A binder for this site on a bacterial endonuclease faces a mixed chemical problem. The surface is largely helical, with aliphatic and aromatic groups lying among charged ones, so covering its hydrocarbon risks stripping water from polar groups that then need new partners.

Target sequence: MYNKELVGTAKCLRKNMTQEEKHLWYDFLKNYPVRFYRQKPVGDYIVDFYCAKARTVIELDGSQHYEEKEIVKDKIRTEFISKYKIKVIRIPNDAIRKNFDGVCDYIGDIIKHSL

Starting nanobody: AVQLQASGGGFVQPGGSLRLSCAASGFKVSVYSMGWFRQAPGKEREFVSAIESLTLDKYYADSVKGRFTISRDNSKNTVYLQMNSLRAEDTATYYCARLKEYWSGYVRDEAKYGVWGQGTQVTVSS

Structure prediction before any mutation:
């Protein structure tokens, strides 16, 4: 379920994670009881985080143009649901910085209800 | 079942204050963004305020900025609307609502809300 041509790009992205991606990965997702992958090729996209068992993608969103970004993410989300049966969760980077514990509770709630 | 119970409305003089409560059951107010809308007789329902679940950003209609404050108490699973400096034009039935999705950049858009309380009446008159 992925474009093999993206494997090299995924490796590069894992080496160059943003501060928010590093925080979420190392401080929560890496040791989460249900396996997560980071910078995972899924179809023609490289997604920030992916839980295969829950069929859930987590994307961190840093755009200050929130309404425009929401429209674009809706189109990508629709494609993932229709093609791959995968739920896409978008989390603002601002929430990672100022409400990290709330983000962890939110992800946990969603993953638990998706298993 | 997922339910919202709005309360705290009443009769108040201009310049007065009221605090509305929206008690939620069947979901956590910490996980879903919540909003307040209002509808005066013969008018369409309009956005008043919202609190975003993850960023905790607060949104207000221009007509209520500086007078109304939205807040959230996760331990009581309740959202509040503190209404100060009330005016006659604030007279309406006030509804609390939950987004269909966990969060959205369109918290002002009534169509994005999927769970609605029955409402509580606020009447501002001398």
């Amino acid at each position: 379920m992925y474009n093999k041509e993206l494997v090299g790009t995924a490796k590069c992205l894992r080496k160059n994670m943003t501060q928010e991606e590093k925080h979420l990965w190392y401080d929560f997702l890496k040791n989460y009881p249900v396996r997560f992958y980071r910078q995972k090729p899924v179809g023609d996209y490289i997604v920030d985080f992916y839980c295969a068992k829950a069929r859930t993608v987590i994307e961190l969103d840093g755009s200050q143009h929130y309404e425009e970004k929401e429209i674009v993410k809706d189109k990508i989300r629709t494609e993932f649901i229709s093609k791959y049966k995968i739920k896409v969760i978008r989390i603002p980077n601002d929430a990672i910085r100022k409400n990290f514990d709330g983000v962890c509770d939110y992800i946990g709630d969603i993953i638990k209800h998706s298993l | 079942a997922v339910q919202l119970q709005a309360s705290g409305g009443g009769f108040v003089q201009p310049g007065g204050s009221l605090r509305l409560s929206c008690a939620a059951s069947g979901f956590k107010v910490s996980v879903y963004s919540m909003g307040w809308f209002r509808q005066a007789p013969g008018k369409e329902r309009e956005f008043v305020s919202a609190i975003e679940s993850l960023t905790l950003d607060k949104y207000y209609a221009d007509s209520v900025k500086g007078r109304f404050t939205i807040s959230r108490d996760n331990s009581k699973n309740t959202v509040y609307l503190q209404m100060n400096s009330l005016r006659a034009e604030d007279t309406a039935t006030y509804y609390c609502a939950r987004l269909k999705e966990y969060w959205s950049g369109y918290v002002r858009d009534e169509a994005k809300y999927g769970v609605w309380g029955q409402g509580t009446q606020v009447t501002v008159s001398s």

Residues are numbered sequentially along each chain, not by an antibody scheme. Every structure and outcome here reflects a model's prediction of the interface rather than a laboratory measurement.

At the outset, binder Val31, Leu54 and Tyr102, from CDR1, CDR2 and CDR3 respectively, gather around target Tyr106. CDR2 also meets target Lys98 and Asn99, while CDR3 extends to target Tyr66 and its neighbours.

## Variant 1: positions 59 and 103

With lysine in place of Tyr59 and phenylalanine in place of Trp103, the nanobody is predicted to bind better than the start and becomes the running best. Binder position 59 makes no lasting contact in either form. The tryptophan lies against target Tyr66, Arg90 and Pro92, whereas the smaller phenylalanine only grazes target Tyr106. The binder shifts, giving up polar links to target Lys98 and Glu67. The new seating may explain the gain, but neither substitution can be credited alone.

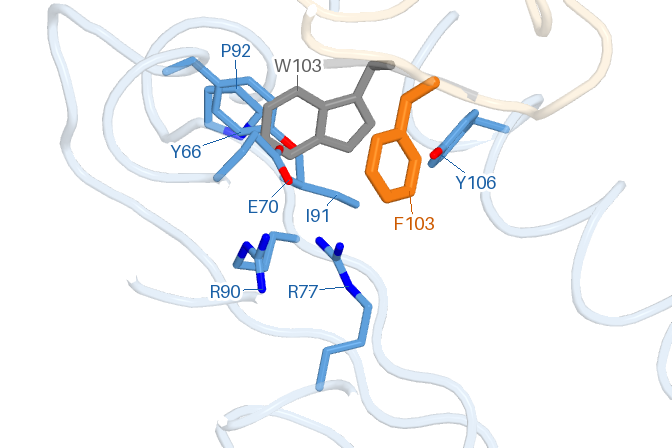
Phenylalanine in place of Trp103, with the old side chain gray, the new one orange and target residues, including Tyr66, Arg90, Pro92 and Tyr106, blue. Each close-up shows one of several predicted models, with close polar atoms joined by dashes; the text follows the consensus of the predictions, so the two can differ.

## Variant 2: positions 30 and 57

Threonine in place of Ser30, together with serine in place of Asp57, improves predicted binding, and both are carried forward. Threonine keeps serine's hydrogen bond to target Asp105 and adds close contact with that residue and target Gly102. Its extra methyl group plausibly fills space left open by the glycine. Neither residue at binder position 57 steadily touches the target in this pose.

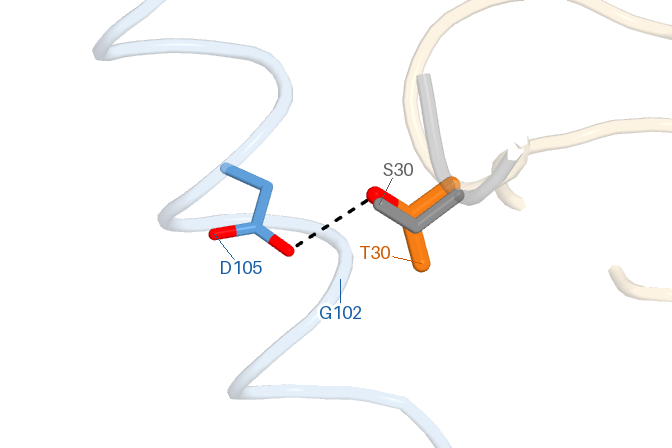
Threonine in place of Ser30, beside target Gly102 and Asp105.

## Variant 3: position 106

Computed binding goes up with serine in place of the binder's Tyr106, and this variant becomes the running best. Neither the ring nor the small hydroxyl side chain holds a target contact at this CDR3 position, so the contacts do not explain the gain.

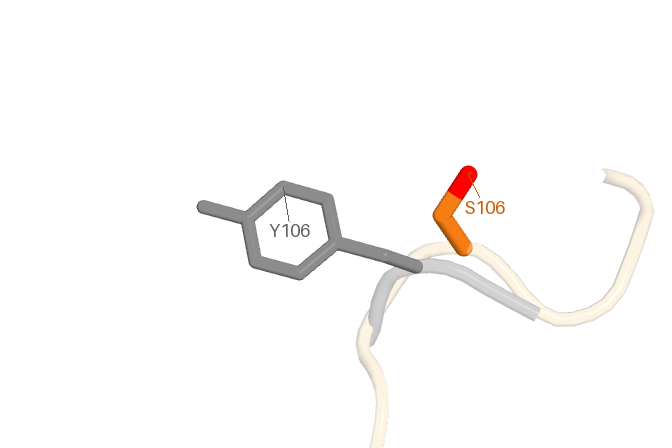
Serine in place of binder Tyr106, with no target residue near enough to draw.

## Variant 4: positions 54 and 56

With tyrosine in place of both Leu54 and Leu56, the variant is predicted to bind far worse. In the running best, Leu54 rests against target Val103 and Tyr106 and makes a backbone hydrogen bond to target Asn99, which Leu56 also touches. The variant cannot be placed reliably, perhaps because one or both rings are too bulky.

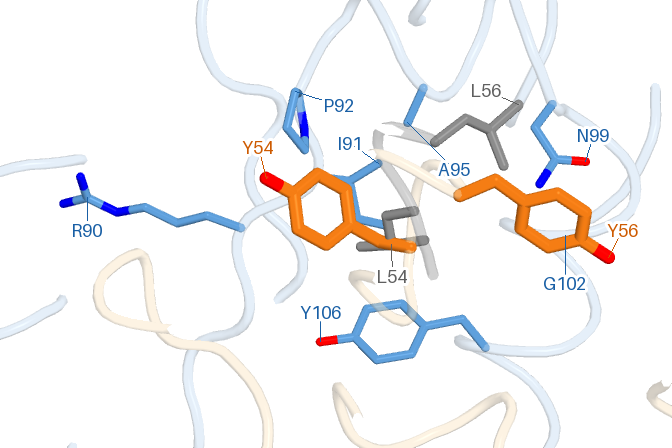
Tyrosines in place of Leu54 and Leu56, near target Pro92, Ala95, Asn99 and Tyr106.

## Variant 5: positions 30 and 54

Alanine in place of Thr30 and aspartate in place of Leu54 sharply reduce predicted binding. Their former contacts with target Gly102, Val103, Asp105 and Tyr106 give way to backbone hydrogen bonds, from Ala30 to target Asn99 and from Asp54 to target Ala95. The binder moves toward target Pro92 and Asp94 and loses hold of Asp109. A carboxylate probably suits leucine's nonpolar niche poorly, though the alanine may share the blame.

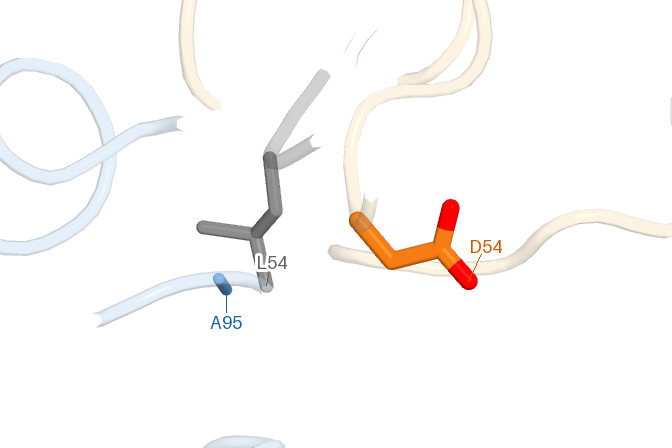
Aspartate in place of Leu54 beside target Ala95, with the old binder overlaid on the new pose.

## Variant 6: position 30

Computed binding falls steeply with histidine in place of Thr30. Threonine's close fit against target Gly102 and Asp105 is replaced by no dependable arrangement. Imidazole can form hydrogen bonds too, so its size or shape is the likelier problem.

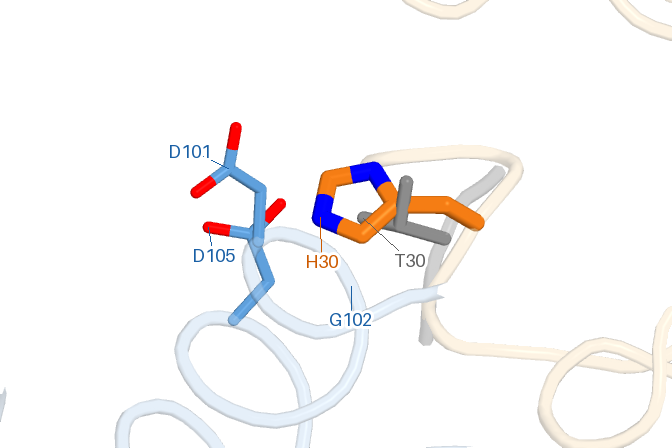
Histidine in place of Thr30, overlaid on the earlier pose near target Asp101, Gly102 and Asp105.

## Variant 7: positions 31 and 53

Tyrosine in place of Val31, paired with asparagine in place of Ser53, gives a variant predicted to bind much worse. Valine nestles among target Asp105, Tyr106 and Asp109, and serine has a backbone hydrogen bond to target Asn99. Both replacements are larger, and crowding may be why no convincing complex emerges.

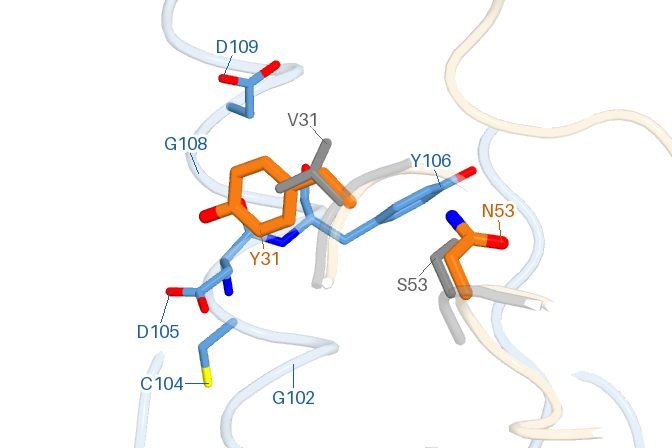
Tyrosine and asparagine in place of Val31 and Ser53, overlaid on the earlier pose near target Asp105, Tyr106 and Asp109.

## Variant 8: positions 106 and 112

Predicted binding is reduced by arginine in place of Ser106 and leucine in place of Lys112. The pair relocates a positive charge within CDR3, but neither position engages the target steadily before or after, leaving the decline unexplained.

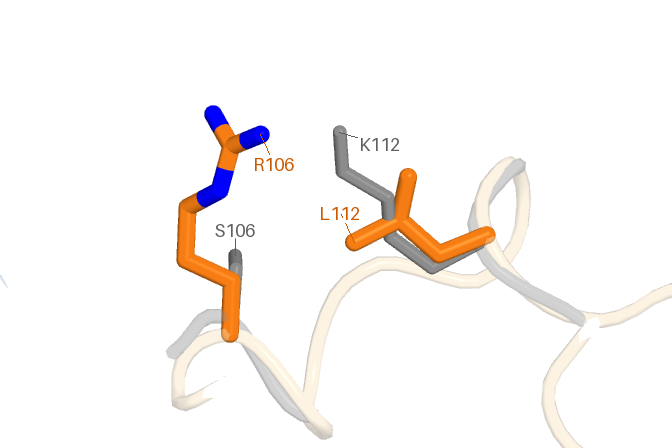
Arginine and leucine in place of Ser106 and Lys112, with the old binder overlaid on the new pose and no target residue in range.

## Variant 9: position 28

With threonine in place of Lys28, computed binding goes down markedly. Lysine lies along target Asp105 and forms a salt bridge with it, while the short, neutral threonine finds no lasting partner. The binder shifts: its Phe103 reaches target Tyr66, but its Thr30 loses its snug fit against target Gly102 and Asp105. The lysine thus appears to help position CDR1.

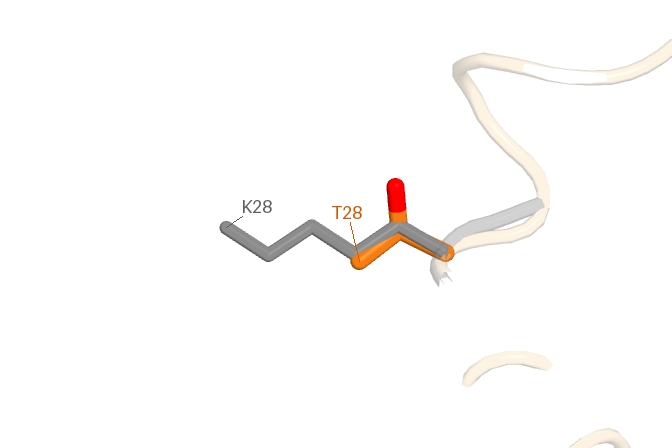
Threonine in place of Lys28, with the old binder overlaid on the new pose and no target residue close enough to show.

## Variant 10: positions 31 and 55

A variant carrying histidine in place of Val31 and valine in place of Thr55 is predicted to bind far worse. Histidine adds hydrogen bonds to target Asp105 and Asp109, and Val55 meets target Pro92 and Ala95, where threonine only brushes the proline. Binder Lys112 also gains a salt bridge to target Asp74. In the shifted pose, however, binder Thr30 loses its contact with target Gly102 and its hydrogen bond to Asp105, and binder Lys28 no longer lies along that aspartate. The new contacts apparently fail to repay this disturbance.

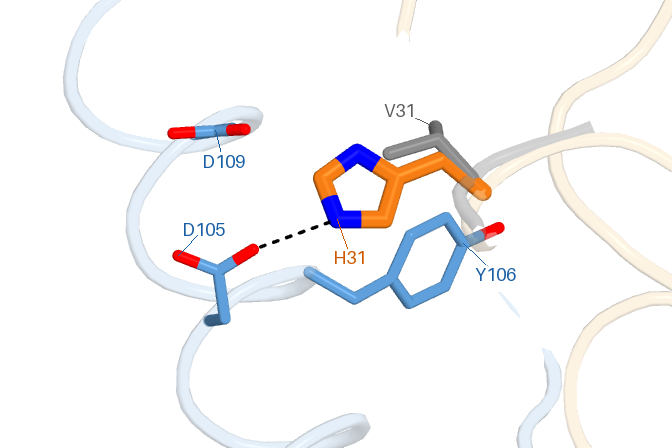
Histidine in place of Val31 among target Asp105, Tyr106 and Asp109, with the old binder overlaid on the new pose.

## Variant 11: positions 30 and 57

Restoring serine in place of Thr30 and aspartate in place of Ser57 greatly reduces predicted binding. Ser30 still hydrogen-bonds to target Asp105 but lacks threonine's close fit there and at target Gly102. Binder position 57 has no stable partner either way, so contacts cannot account for any part it plays.

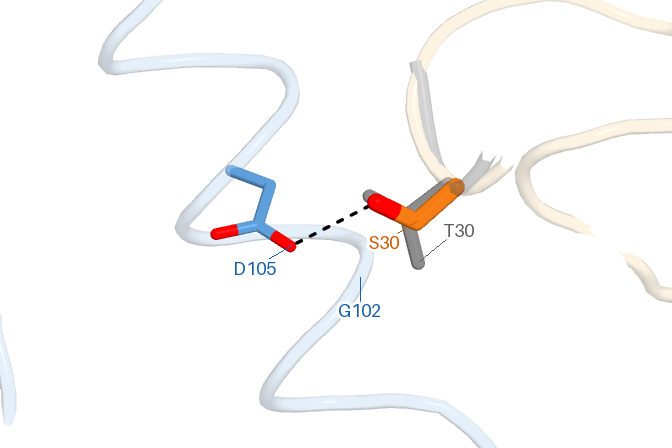
Serine in place of Thr30, next to target Gly102 and Asp105.

## Variant 12: positions 30 and 102

Computed binding drops sharply with serine in place of Thr30 and arginine in place of Tyr102. Serine again keeps only the hydrogen bond. Arginine preserves tyrosine's contacts with target Tyr106 and Ile110, but trades close contact and a hydrogen bond with target Asp109 for a salt bridge. Complementary charge is not enough to rescue this combination.

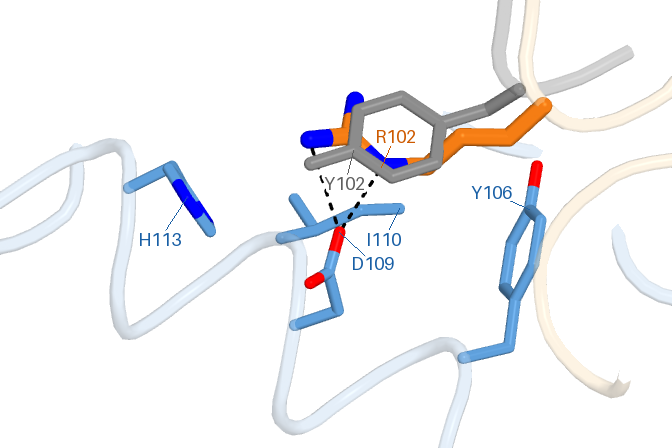
Arginine in place of Tyr102, near target Tyr106, Asp109, Ile110 and His113.

## Variant 13: positions 31 and 56

Phenylalanine in place of Val31 and tyrosine in place of Leu56 leave predicted binding much reduced. Aromatic rings replace aliphatic groups that touch target Tyr106 and Asn99 respectively, and the binder finds no reliable seat. Excess bulk is a plausible cause at either position.

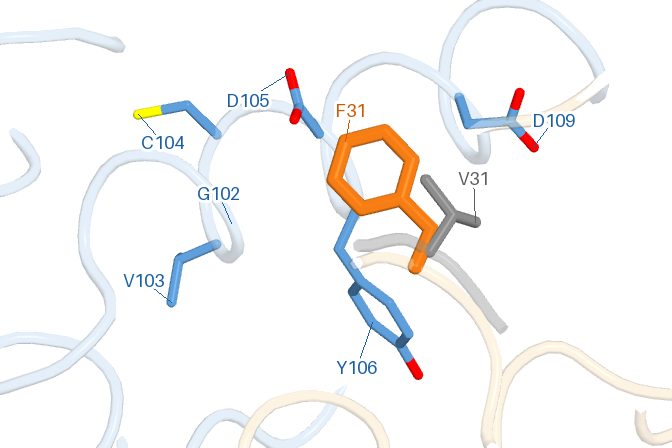
Phenylalanine in place of Val31, overlaid on the earlier pose near target Asp105, Tyr106 and Asp109.

## Variant 14: positions 31 and 102

With arginine in place of Val31 and threonine in place of Tyr102, the nanobody is predicted to bind far worse. Both original residues touch target Tyr106 and Asp109, whereas the variant has no well-defined pose. Arginine may be too long despite the nearby carboxylates, and threonine too short to stand in for the ring.

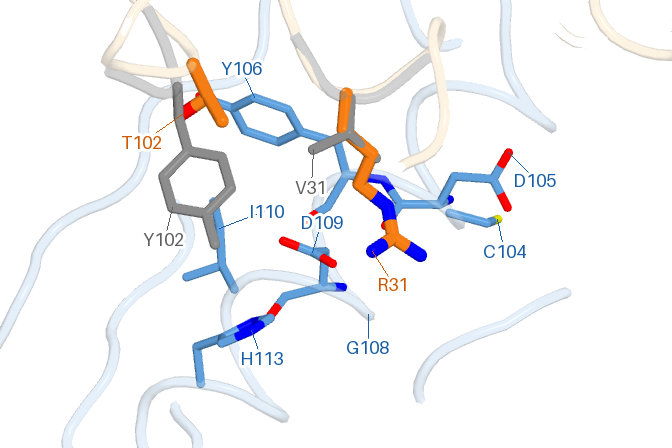
Arginine and threonine in place of Val31 and Tyr102, overlaid on the earlier pose near target Asp105, Tyr106, Asp109 and Ile110.

## Variant 15: position 102

Phenylalanine in place of Tyr102 sends computed binding far down. Tyrosine covers target Tyr106 and Ile110 while hydrogen-bonding to Asp109. Removing just its hydroxyl leaves no trustworthy pose, which suggests that this bond matters, perhaps by giving the carboxylate a partner where the ring displaces water.

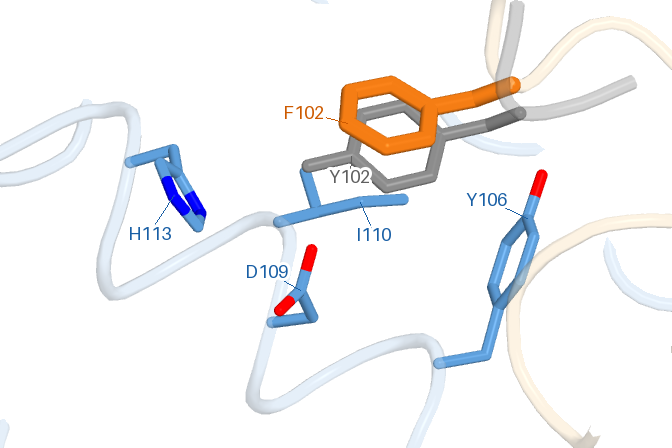
Phenylalanine in place of Tyr102, overlaid on the earlier pose near target Tyr106, Asp109 and Ile110.

## Variant 16: position 53

Predicted binding is strongly reduced with isoleucine in place of Ser53. Isoleucine reaches target Tyr106, but the backbone hydrogen bond to target Asn99 disappears. A branched side chain may keep the loop from adopting the geometry that bond requires.

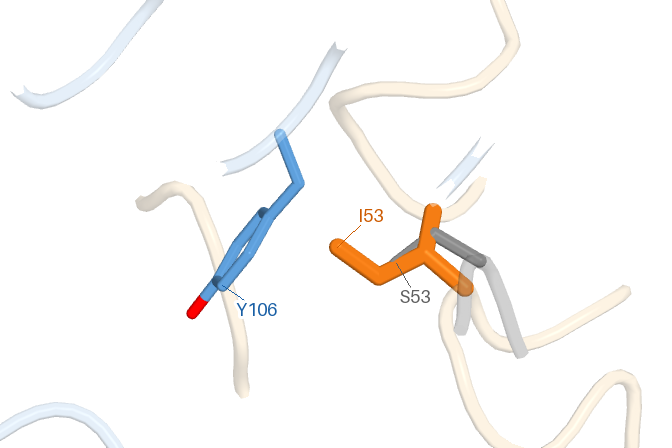
Isoleucine in place of Ser53, beside target Tyr106.

## Variant 17: positions 54 and 103

Serine in place of Leu54 and lysine in place of Phe103 yield a variant predicted to bind much worse. No credible complex is found. Leucine covers target Val103 and Tyr106, while phenylalanine only skims the latter, so losing leucine is the likelier cause, although the two are not separated.

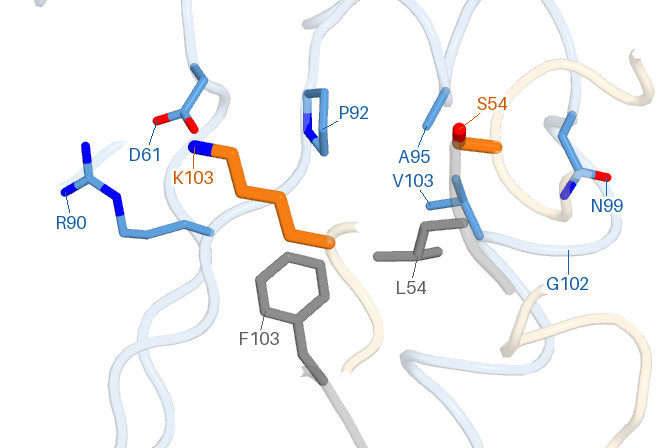
Serine and lysine in place of Leu54 and Phe103, with target residues including Arg90, Pro92, Asn99 and Val103.

## Variant 18: position 30

With serine in place of Thr30 alone, computed binding goes down. The hydrogen bond to target Asp105 survives, but the close fit against Gly102 and Asp105 is lost, supporting a role for threonine's methyl group. The decline is milder than in variants 11 and 12, implying that binder Asp57 and Arg102 each add a cost there.

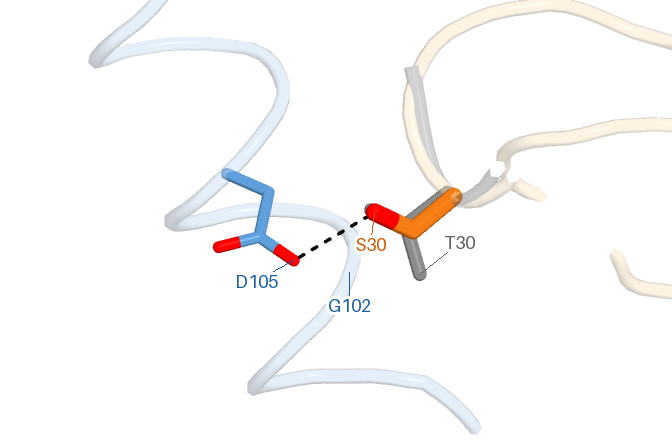
Serine in place of Thr30, facing target Gly102 and Asp105.

## What the site favors

The best design is variant 3, carrying Thr30, Ser57, Lys59, Phe103 and Ser106; no later substitution is kept. It is predicted to bind far better than the start, with moderate confidence in the modelled interface.

Final sequence: AVQLQASGGGFVQPGGSLRLSCAASGFKVTVYSMGWFRQAPGKEREFVSAIESLTLSKKYADSVKGRFTISRDNSKNTVYLQMNSLRAEDTATYYCARLKEYFSGSVRDEAKYGVWGQGTQVTVSS

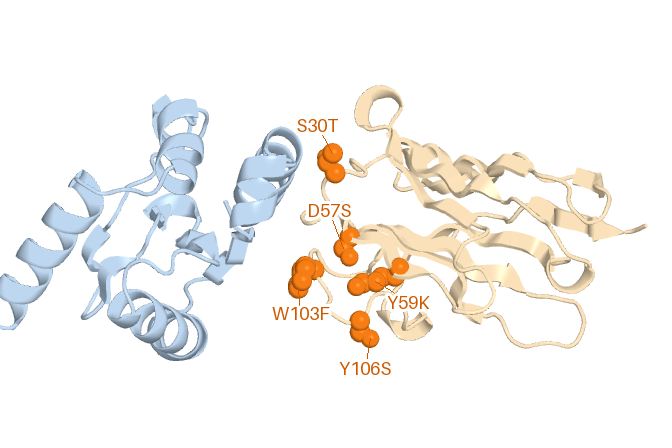
The final complex, with the target pale blue, the binder pale orange and side chains that differ from the start as orange spheres.

The predictions favor a close fit around target Tyr106, with polar partners for the flanking aspartates. In CDR1, this means Lys28 for a salt bridge to target Asp105, Thr30 for a hydroxyl and a methyl beside target Asp105 and Gly102, and a compact, nonpolar Val31. In CDR2, a small Ser53 and an aliphatic Leu54 supply backbone hydrogen bonds to target Asn99, with Leu54 covering target Val103 and Tyr106 and Leu56 alongside the asparagine. In CDR3, Tyr102 offers a ring to target Tyr106 and Ile110 and a hydroxyl to Asp109. Away from the contacts, serine is favored at binder positions 57 and 106 for reasons that remain unclear.

The predictions disfavor larger side chains at binder positions 30 and 53, and loss of the Lys28 salt bridge, the Thr30 methyl or the Tyr102 hydroxyl. On the weaker evidence of paired substitutions, they also disfavor bulk at 31, aromatic rings at 54 and 56, and polar residues at 54. Contacts gained elsewhere do not make up for unseating CDR1 in any variant modelled.